Nanobody substitutions against a universal stress protein

The target is a universal stress protein from a Dehalococcoidia bacterium.

Target sequence: MYRSILVPLDSTPEAERALPHVRTLQAAVGGQVTLLLVAESAETTLAAVAEMFGASGSVRAAIERENTLEAVGQAYLRNVRDDVGKPGWRLLVAEGNPAEAIAEEAVRGGHDLVVMASHARRGLGRLLFGSVADEVIRRGRVPTLVVPDEDDEEE

Starting nanobody, numbered sequentially along the chain: QVQLVESGGGLVQAGGSLRLSCAASGFTSSIIYMGWYRQAPGKEREFVAAILLSGGSTYYADSVKGRFTISRDNAKNTVYLQMNSLKPEDTAVYYCAVLKLFAGRKGEFYRYWGQGTQVTVSS

Computed backbone of the complex, before any changes:
Amino acid sequence: MYRSILVPLDSTPEAERALPHVRTLQAAVGGQVTLLLVAESAETTLAAVAEMFGASGSVRAAIERENTLEAVGQAYLRNVRDDVGKPGWRLLVAEGNPAEAIAEEAVRGGHDLVVMASHARRGLGRLLFGSVADEVIRRGRVPTLVVPDEDDEEE
Amino acid sequence: QVQLVESGGGLVQAGGSLRLSCAASGFTSSIIYMGWYRQAPGKEREFVAAILLSGGSTYYADSVKGRFTISRDNAKNTVYLQMNSLKPEDTAVYYCAVLKLFAGRKGEFYRYWGQGTQVTVSS
Repeated sequence: MYRSILVPLDSTPEAERALPHVRTLQAAVGGQVTLLLVAESAETTLAAVAEMFGASGSVRAAIERENTLEAVGQAYLRNVRDDVGKPGWRLLVAEGNPAEAIAEEAVRGGHDLVVMASHARRGLGRLLFGSVADEVIRRGRVPTLVVPDEDDEEE
Repeated sequence: QVQLVESGGGLVQAGGSLRLSCAASGFTSSIIYMGWYRQAPGKEREFVAAILLSGGSTYYADSVKGRFTISRDNAKNTVYLQMNSLKPEDTAVYYCAVLKLFAGRKGEFYRYWGQGTQVTVSS
């Protein structure tokens, strides 16, 4: 039984395609769900937040003080949980390389399944996943369900 | 795509009040702020107010603090700007904006603008 499901997201609709599958699995087995947002750079994210207001002086300082990567990431994940999840879904924000952060959290958090979306395409005569999903699968630490995209053109 | 519909602009005497509204459609979970900017003739667009959609934190330009209040309809992706004690200096085109997070691309944000609504404050 999958009792602890880790769901990596990256704020894109493509990654969120995993969520209907997570809902179905949770309904079937009653496991806990943890949403994980990985941001590659907190510094870049925080700078972008400050710039988005075109603000200076006291407004910029207040924004920078109150809008950590954790706060901004939690805000996104709460939106996801409110839209398609359940109140008991757990929310985590991490910084770093996505594949590394996912694999490390899967072990550290005792997760027994990872469910994630990936853009699948063929190359070199075989099916290929995006680099993040491919790396998570190659690490082989936790069973991983990968939700492929349609055979659309590139991103 | 995100579509923004502003309303509530008009002509008002100094000391009066107006309430602007902005309804957003085509939302995704990555939209985390909504806000208002304004542009007076011959000036650059400037920040007025913003609200964090999760949790409701609000931010105001110093020139409007205590006079303007931003709020959100929890059931809809709609924000309001209550403008009280209006001054001729508040005359501008007011633009609704939404701010989207793209964490997977090193925390990029995209800012989308509405068409704007004219506010004119006569002396």

All structures and outcomes here are computed predictions, not measurements.

Step 1 makes S29D in CDR1 and G107Q in CDR3. Predicted affinity is lower than for the starting design. Originally, binder S29 rests against target Y76, N79 and V80, with a backbone hydrogen bond to N79, while binder G107 only grazes the target. The variant cannot be placed reliably, so its contacts are unknown. A negative charge may suit the partly nonpolar site at position 29 poorly, but either substitution could be responsible. The start remains the working design.

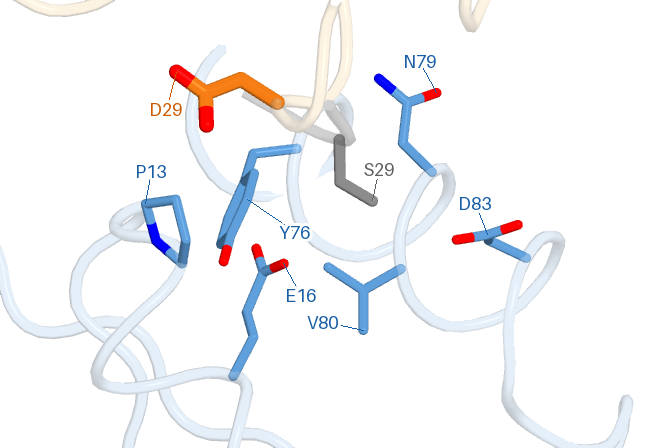
S29D overlaid on the earlier pose near target Y76, N79 and V80, with the old side chain gray, the new one orange and target residues blue. Here and below, any dashes link polar atoms that lie close in one sampled model; only those that persist from model to model count as bonds in the text.

In step 2, F102V and A103V in CDR3 likely make the nanobody a much tighter binder. Binder position 102 makes little contact before or after. V103 keeps alanine's backbone hydrogen bond to target S11 and its contact with L37, and now reaches A39. Valine's extra methyl groups plausibly fill this nonpolar spot better, though removing the phenylalanine may also matter. Both substitutions enter the working design.

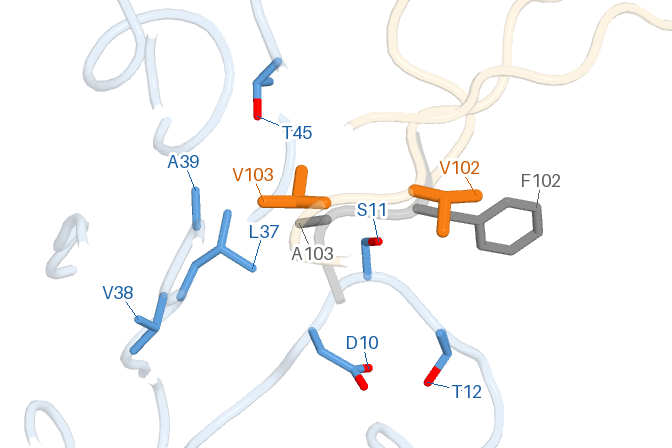
A103V and F102V near target S11, L37 and A39.

Step 3 pairs Y59F in CDR2 with F109I in CDR3, and the variant shows much poorer predicted binding. Binder F59 still meets target I63 but lacks the hydroxyl that bonded to N67. Binder I109 keeps target A48 and M52 but loses V49. CDR1 also loses contacts with target Y76 and N79, and gains elsewhere in CDR3 apparently do not compensate. Neither substitution is kept.

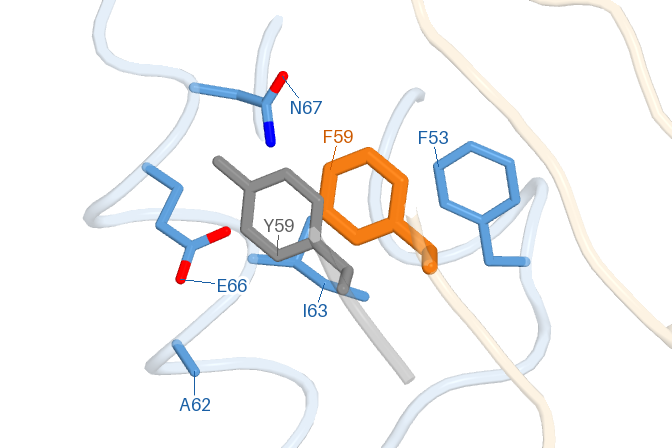
Y59F beside target I63, E66 and N67.

Step 4 combines G55T and Y59F in CDR2. Computed affinity is lower than for the working design. Binder position 55 stays at the fringe of the interface. F59 lies against target F53, A62, I63 and E66, but again forfeits the N67 hydrogen bond, and binder S29 loses its hold on target Y76 and N79. Together with step 3, this suggests that the hydroxyl is worth more than extra ring contact, although Y59F is not tested alone. The pair is dropped.

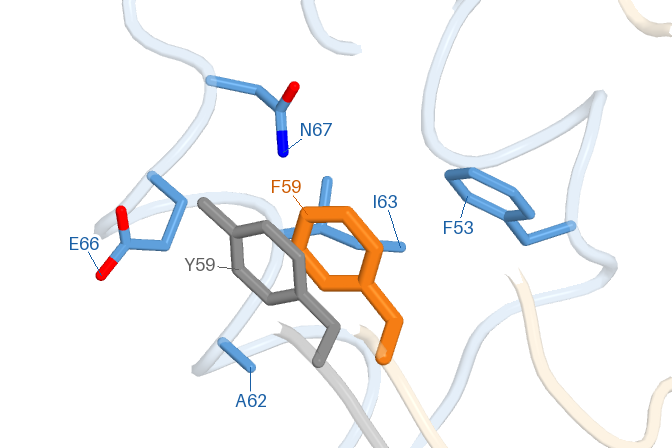
Y59F among target F53, A62, I63, E66 and N67.

In step 5, V103P and G107F in CDR3 likely make a much looser binder. Proline has no backbone NH to donate, and binder position 103 loses its bond to target S11, leaving L37 and A39 for D10 and T12. Binder F107 takes over target L37 and A39 and reaches T45, L69 and V72 as the pose shifts. The ring finds plenty of nonpolar surface, but seemingly at the expense of a more favorable loop arrangement. The working design stands.

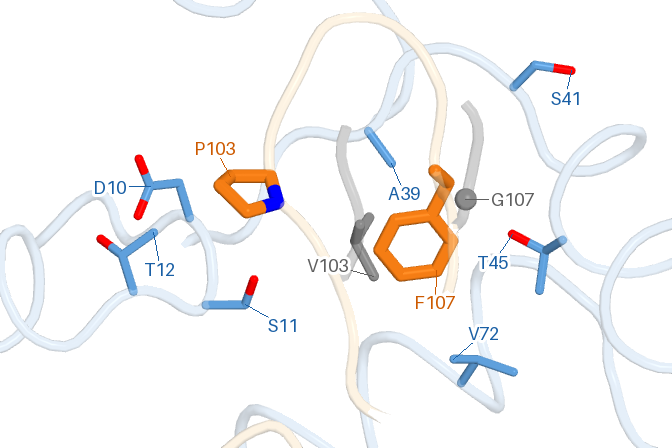
G107F and V103P near target D10, T12, A39, T45 and V72.

Step 6 tries G107D alone, and the variant shows essentially unchanged predicted binding. The binder's glycine only brushes target T44 and A48, and aspartate finds no lasting partner. A charge is probably tolerated here because it can stay in solvent. It is not carried forward.

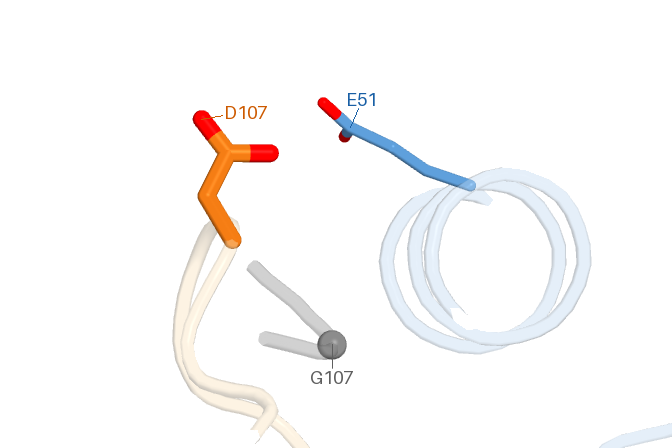
G107D near target E51, with the old binder overlaid on the new pose.

Step 7 makes S29P in CDR1 and F109W in CDR3. Predicted affinity is higher. Binder P29 retains serine's contacts, including the backbone bond to target N79, and adds E16; its ring may also steady the loop. Binder W109 stays against target A48 and M52 and trades V49 for contact and a hydrogen bond with E51. Tryptophan offers a ring NH that phenylalanine lacks, which suits a nonpolar patch with an acidic edge. The two contributions cannot be separated, and both substitutions join the working design.

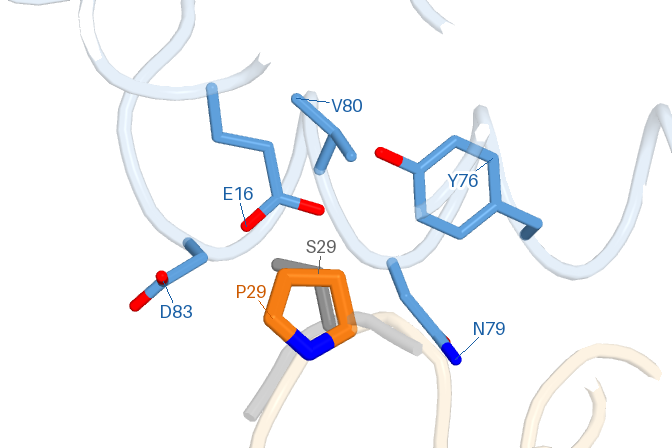
S29P beside target E16, Y76, N79 and V80.

In step 8, K100F and V103S in CDR3 are expected to loosen binding greatly. In the working design, K100 skims target M52, while V103 touches target L37 and makes backbone bonds to S11 and T45. The variant has no dependable pose. Serine may be too small and polar for the L37 site, but replacing lysine with a bulky ring could also contribute. Both are discarded.

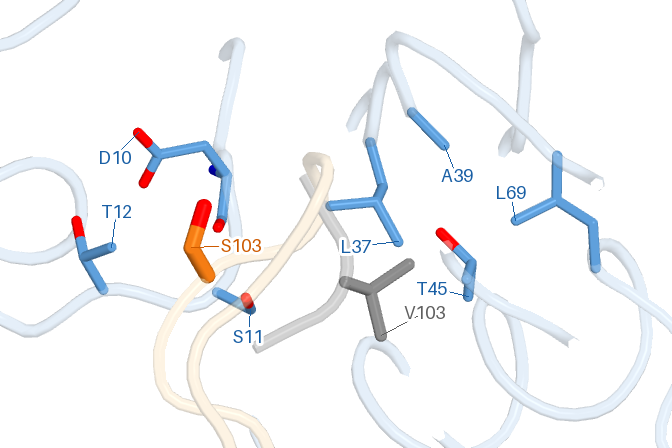
V103S overlaid on the earlier pose near target S11, L37 and T45.

Step 9 introduces I32G in CDR1 and L101E in CDR3, and the variant shows far poorer modelled binding. Beforehand, binder I32 sits against target A75 and Y76, and binder L101 against target M52. The new placement is too uncertain to read. Deleting one hydrophobic side chain and charging another plausibly weakens both nonpolar contacts. Neither is retained.

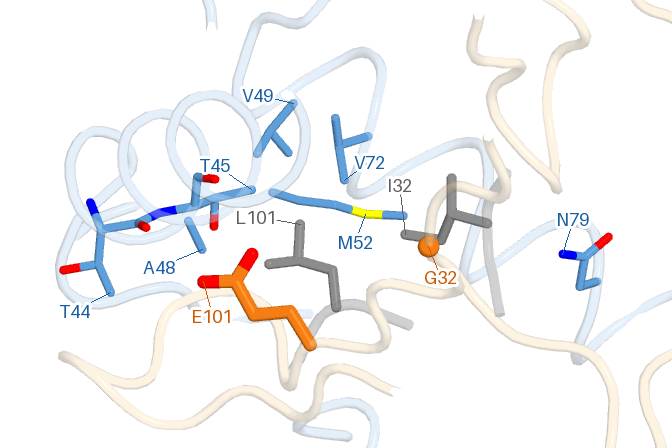
L101E and I32G with target V49, M52, V72 and N79.

Step 10 makes I31V in CDR1 and L101Y in CDR3. Predicted affinity is much lower. Binder V31 preserves the backbone bond to target N79. Binder Y101 leaves target M52 for T45 and V72, hydrogen bonding to T45, while binder S54 loses its backbone bond to target R78. Tyrosine may be too bulky here, but the contacts do not clearly explain so large a drop. The working design is unchanged.

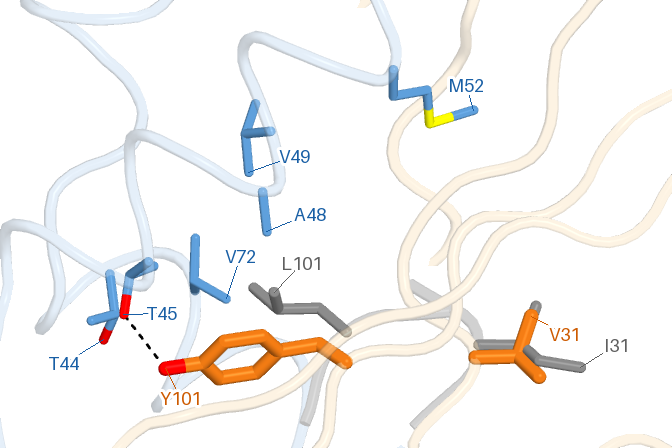
L101Y and I31V with target T45, M52 and V72.

In step 11, R111W in CDR3 likely makes the nanobody a much looser binder. Arginine lies lightly against target M52, F53 and G54, whereas tryptophan presses on E51 and M52. Some contacts appear elsewhere, but binder F47, L99 and L101 lose target A55, F53 and M52, respectively. The large ring may disturb an already well-covered patch, and the lost positive charge may matter too. Arginine stays.

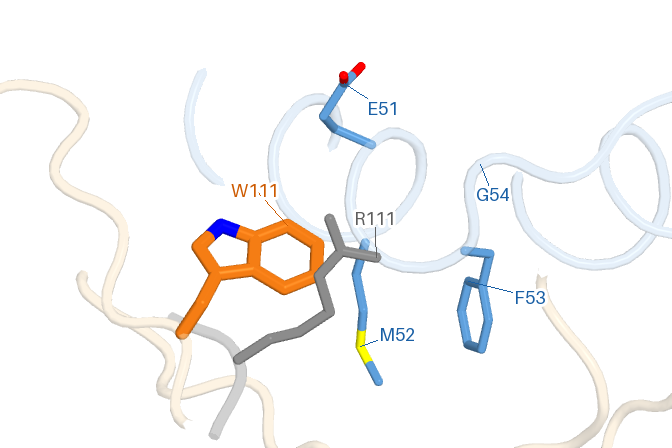
R111W beside target E51, M52, F53 and G54.

Step 12 tests S30M in CDR1, and the variant shows much poorer computed binding. Serine makes only glancing contact with target S11 and Y76. Methionine reaches target T12 and P13, but neighboring binder P29 loses target E16, Y76 and the backbone bond to N79. The longer side chain appears to pull the loop off its seat, and it is not kept.

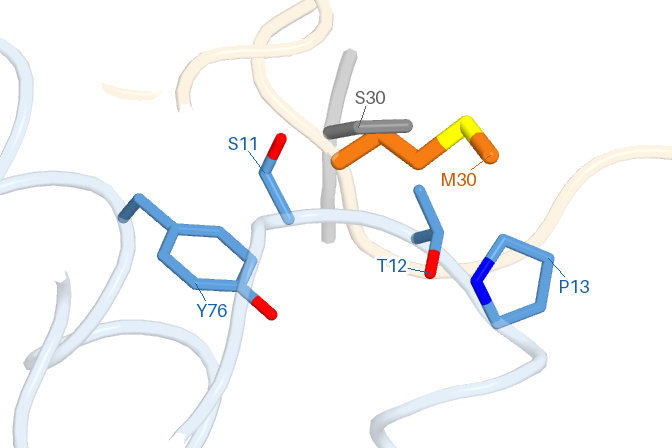
S30M near target S11, T12, P13 and Y76.

Step 13 makes Y33W in CDR1. Predicted affinity is higher. Tryptophan keeps tyrosine's contacts with target M52 and F53 and its hydrogen bond to N67, while adding close contact with N67 and V72. The larger ring probably helps by covering more surface without giving up a hydrogen bond donor. Elsewhere, binder R105 gains target E40, and a few other contacts lapse. W33 enters the working design.

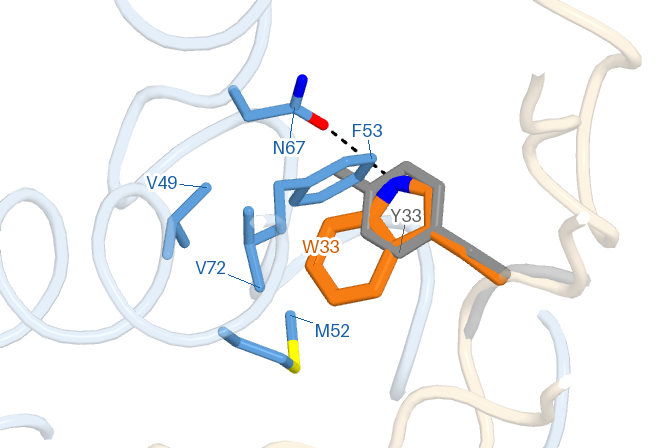
Y33W among target M52, F53, N67 and V72.

In step 14, Y110R in CDR3 likely loosens binding. Both side chains scarcely reach target M52. Binder R105 loses target E40, while binder I32 and Y37 gain interactions, so the contacts offer no clear explanation. Tyrosine stays.

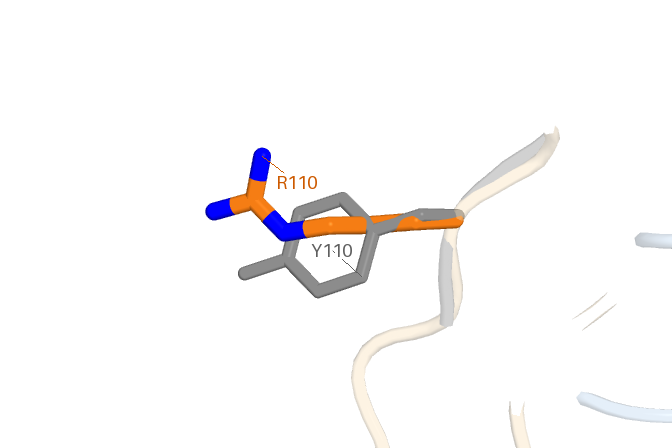
Y110R, with no target residue close enough to be drawn.

Step 15 combines P29S in CDR1 with V103L in CDR3, and the variant shows poorer predicted binding. Binder L103 keeps the bond to target S11 and the L37 contact, and extends to V72 and Y76. Binder S29, however, gives up target Y76, N79 and V80 and only grazes S11 and E16. That loss may outweigh leucine's added reach, though leucine's own effect is unknown. Neither is adopted.

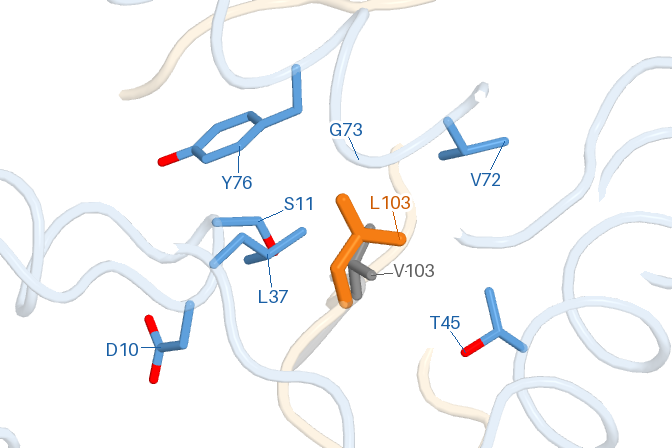
V103L near target S11, L37, V72 and Y76.

The best design overall comes from step 13. It carries S29P, Y33W, F102V, A103V and F109W, has a confidently modelled interface, and is predicted to bind far better than the start.

Final sequence: QVQLVESGGGLVQAGGSLRLSCAASGFTPSIIWMGWYRQAPGKEREFVAAILLSGGSTYYADSVKGRFTISRDNAKNTVYLQMNSLKPEDTAVYYCAVLKLVVGRKGEWYRYWGQGTQVTVSS

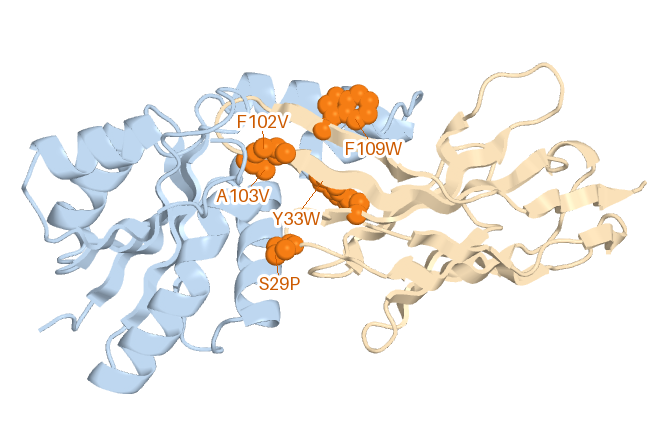
The final complex, with the target pale blue, the binder pale orange and side chains that differ from the start as orange spheres.

The predictions favor a binder that surrounds target M52 and F53 with nonpolar side chains, here W33, F47, A50, L99 and W109. Around this patch they prefer aromatics that also donate hydrogen bonds: binder W33 to target N67, binder Y59 to target E66 and N67, and binder W109 to target E51. They also favor two compact binder anchors with backbone hydrogen bonds, P29 at target Y76 and N79, and V103 at target S11 and L37. Of the retained substitutions, only Y33W is shown to help on its own.

In the binder, the predictions favor keeping S30 small and leaving Y110 and R111 in place, however modest their contacts. Paired substitutions argue, less directly, against removing the Y59 hydroxyl, stripping I32, placing aspartate at 29, glutamate or tyrosine at 101, or proline or serine at 103. Added bulk is disfavored where its new contacts displace established ones.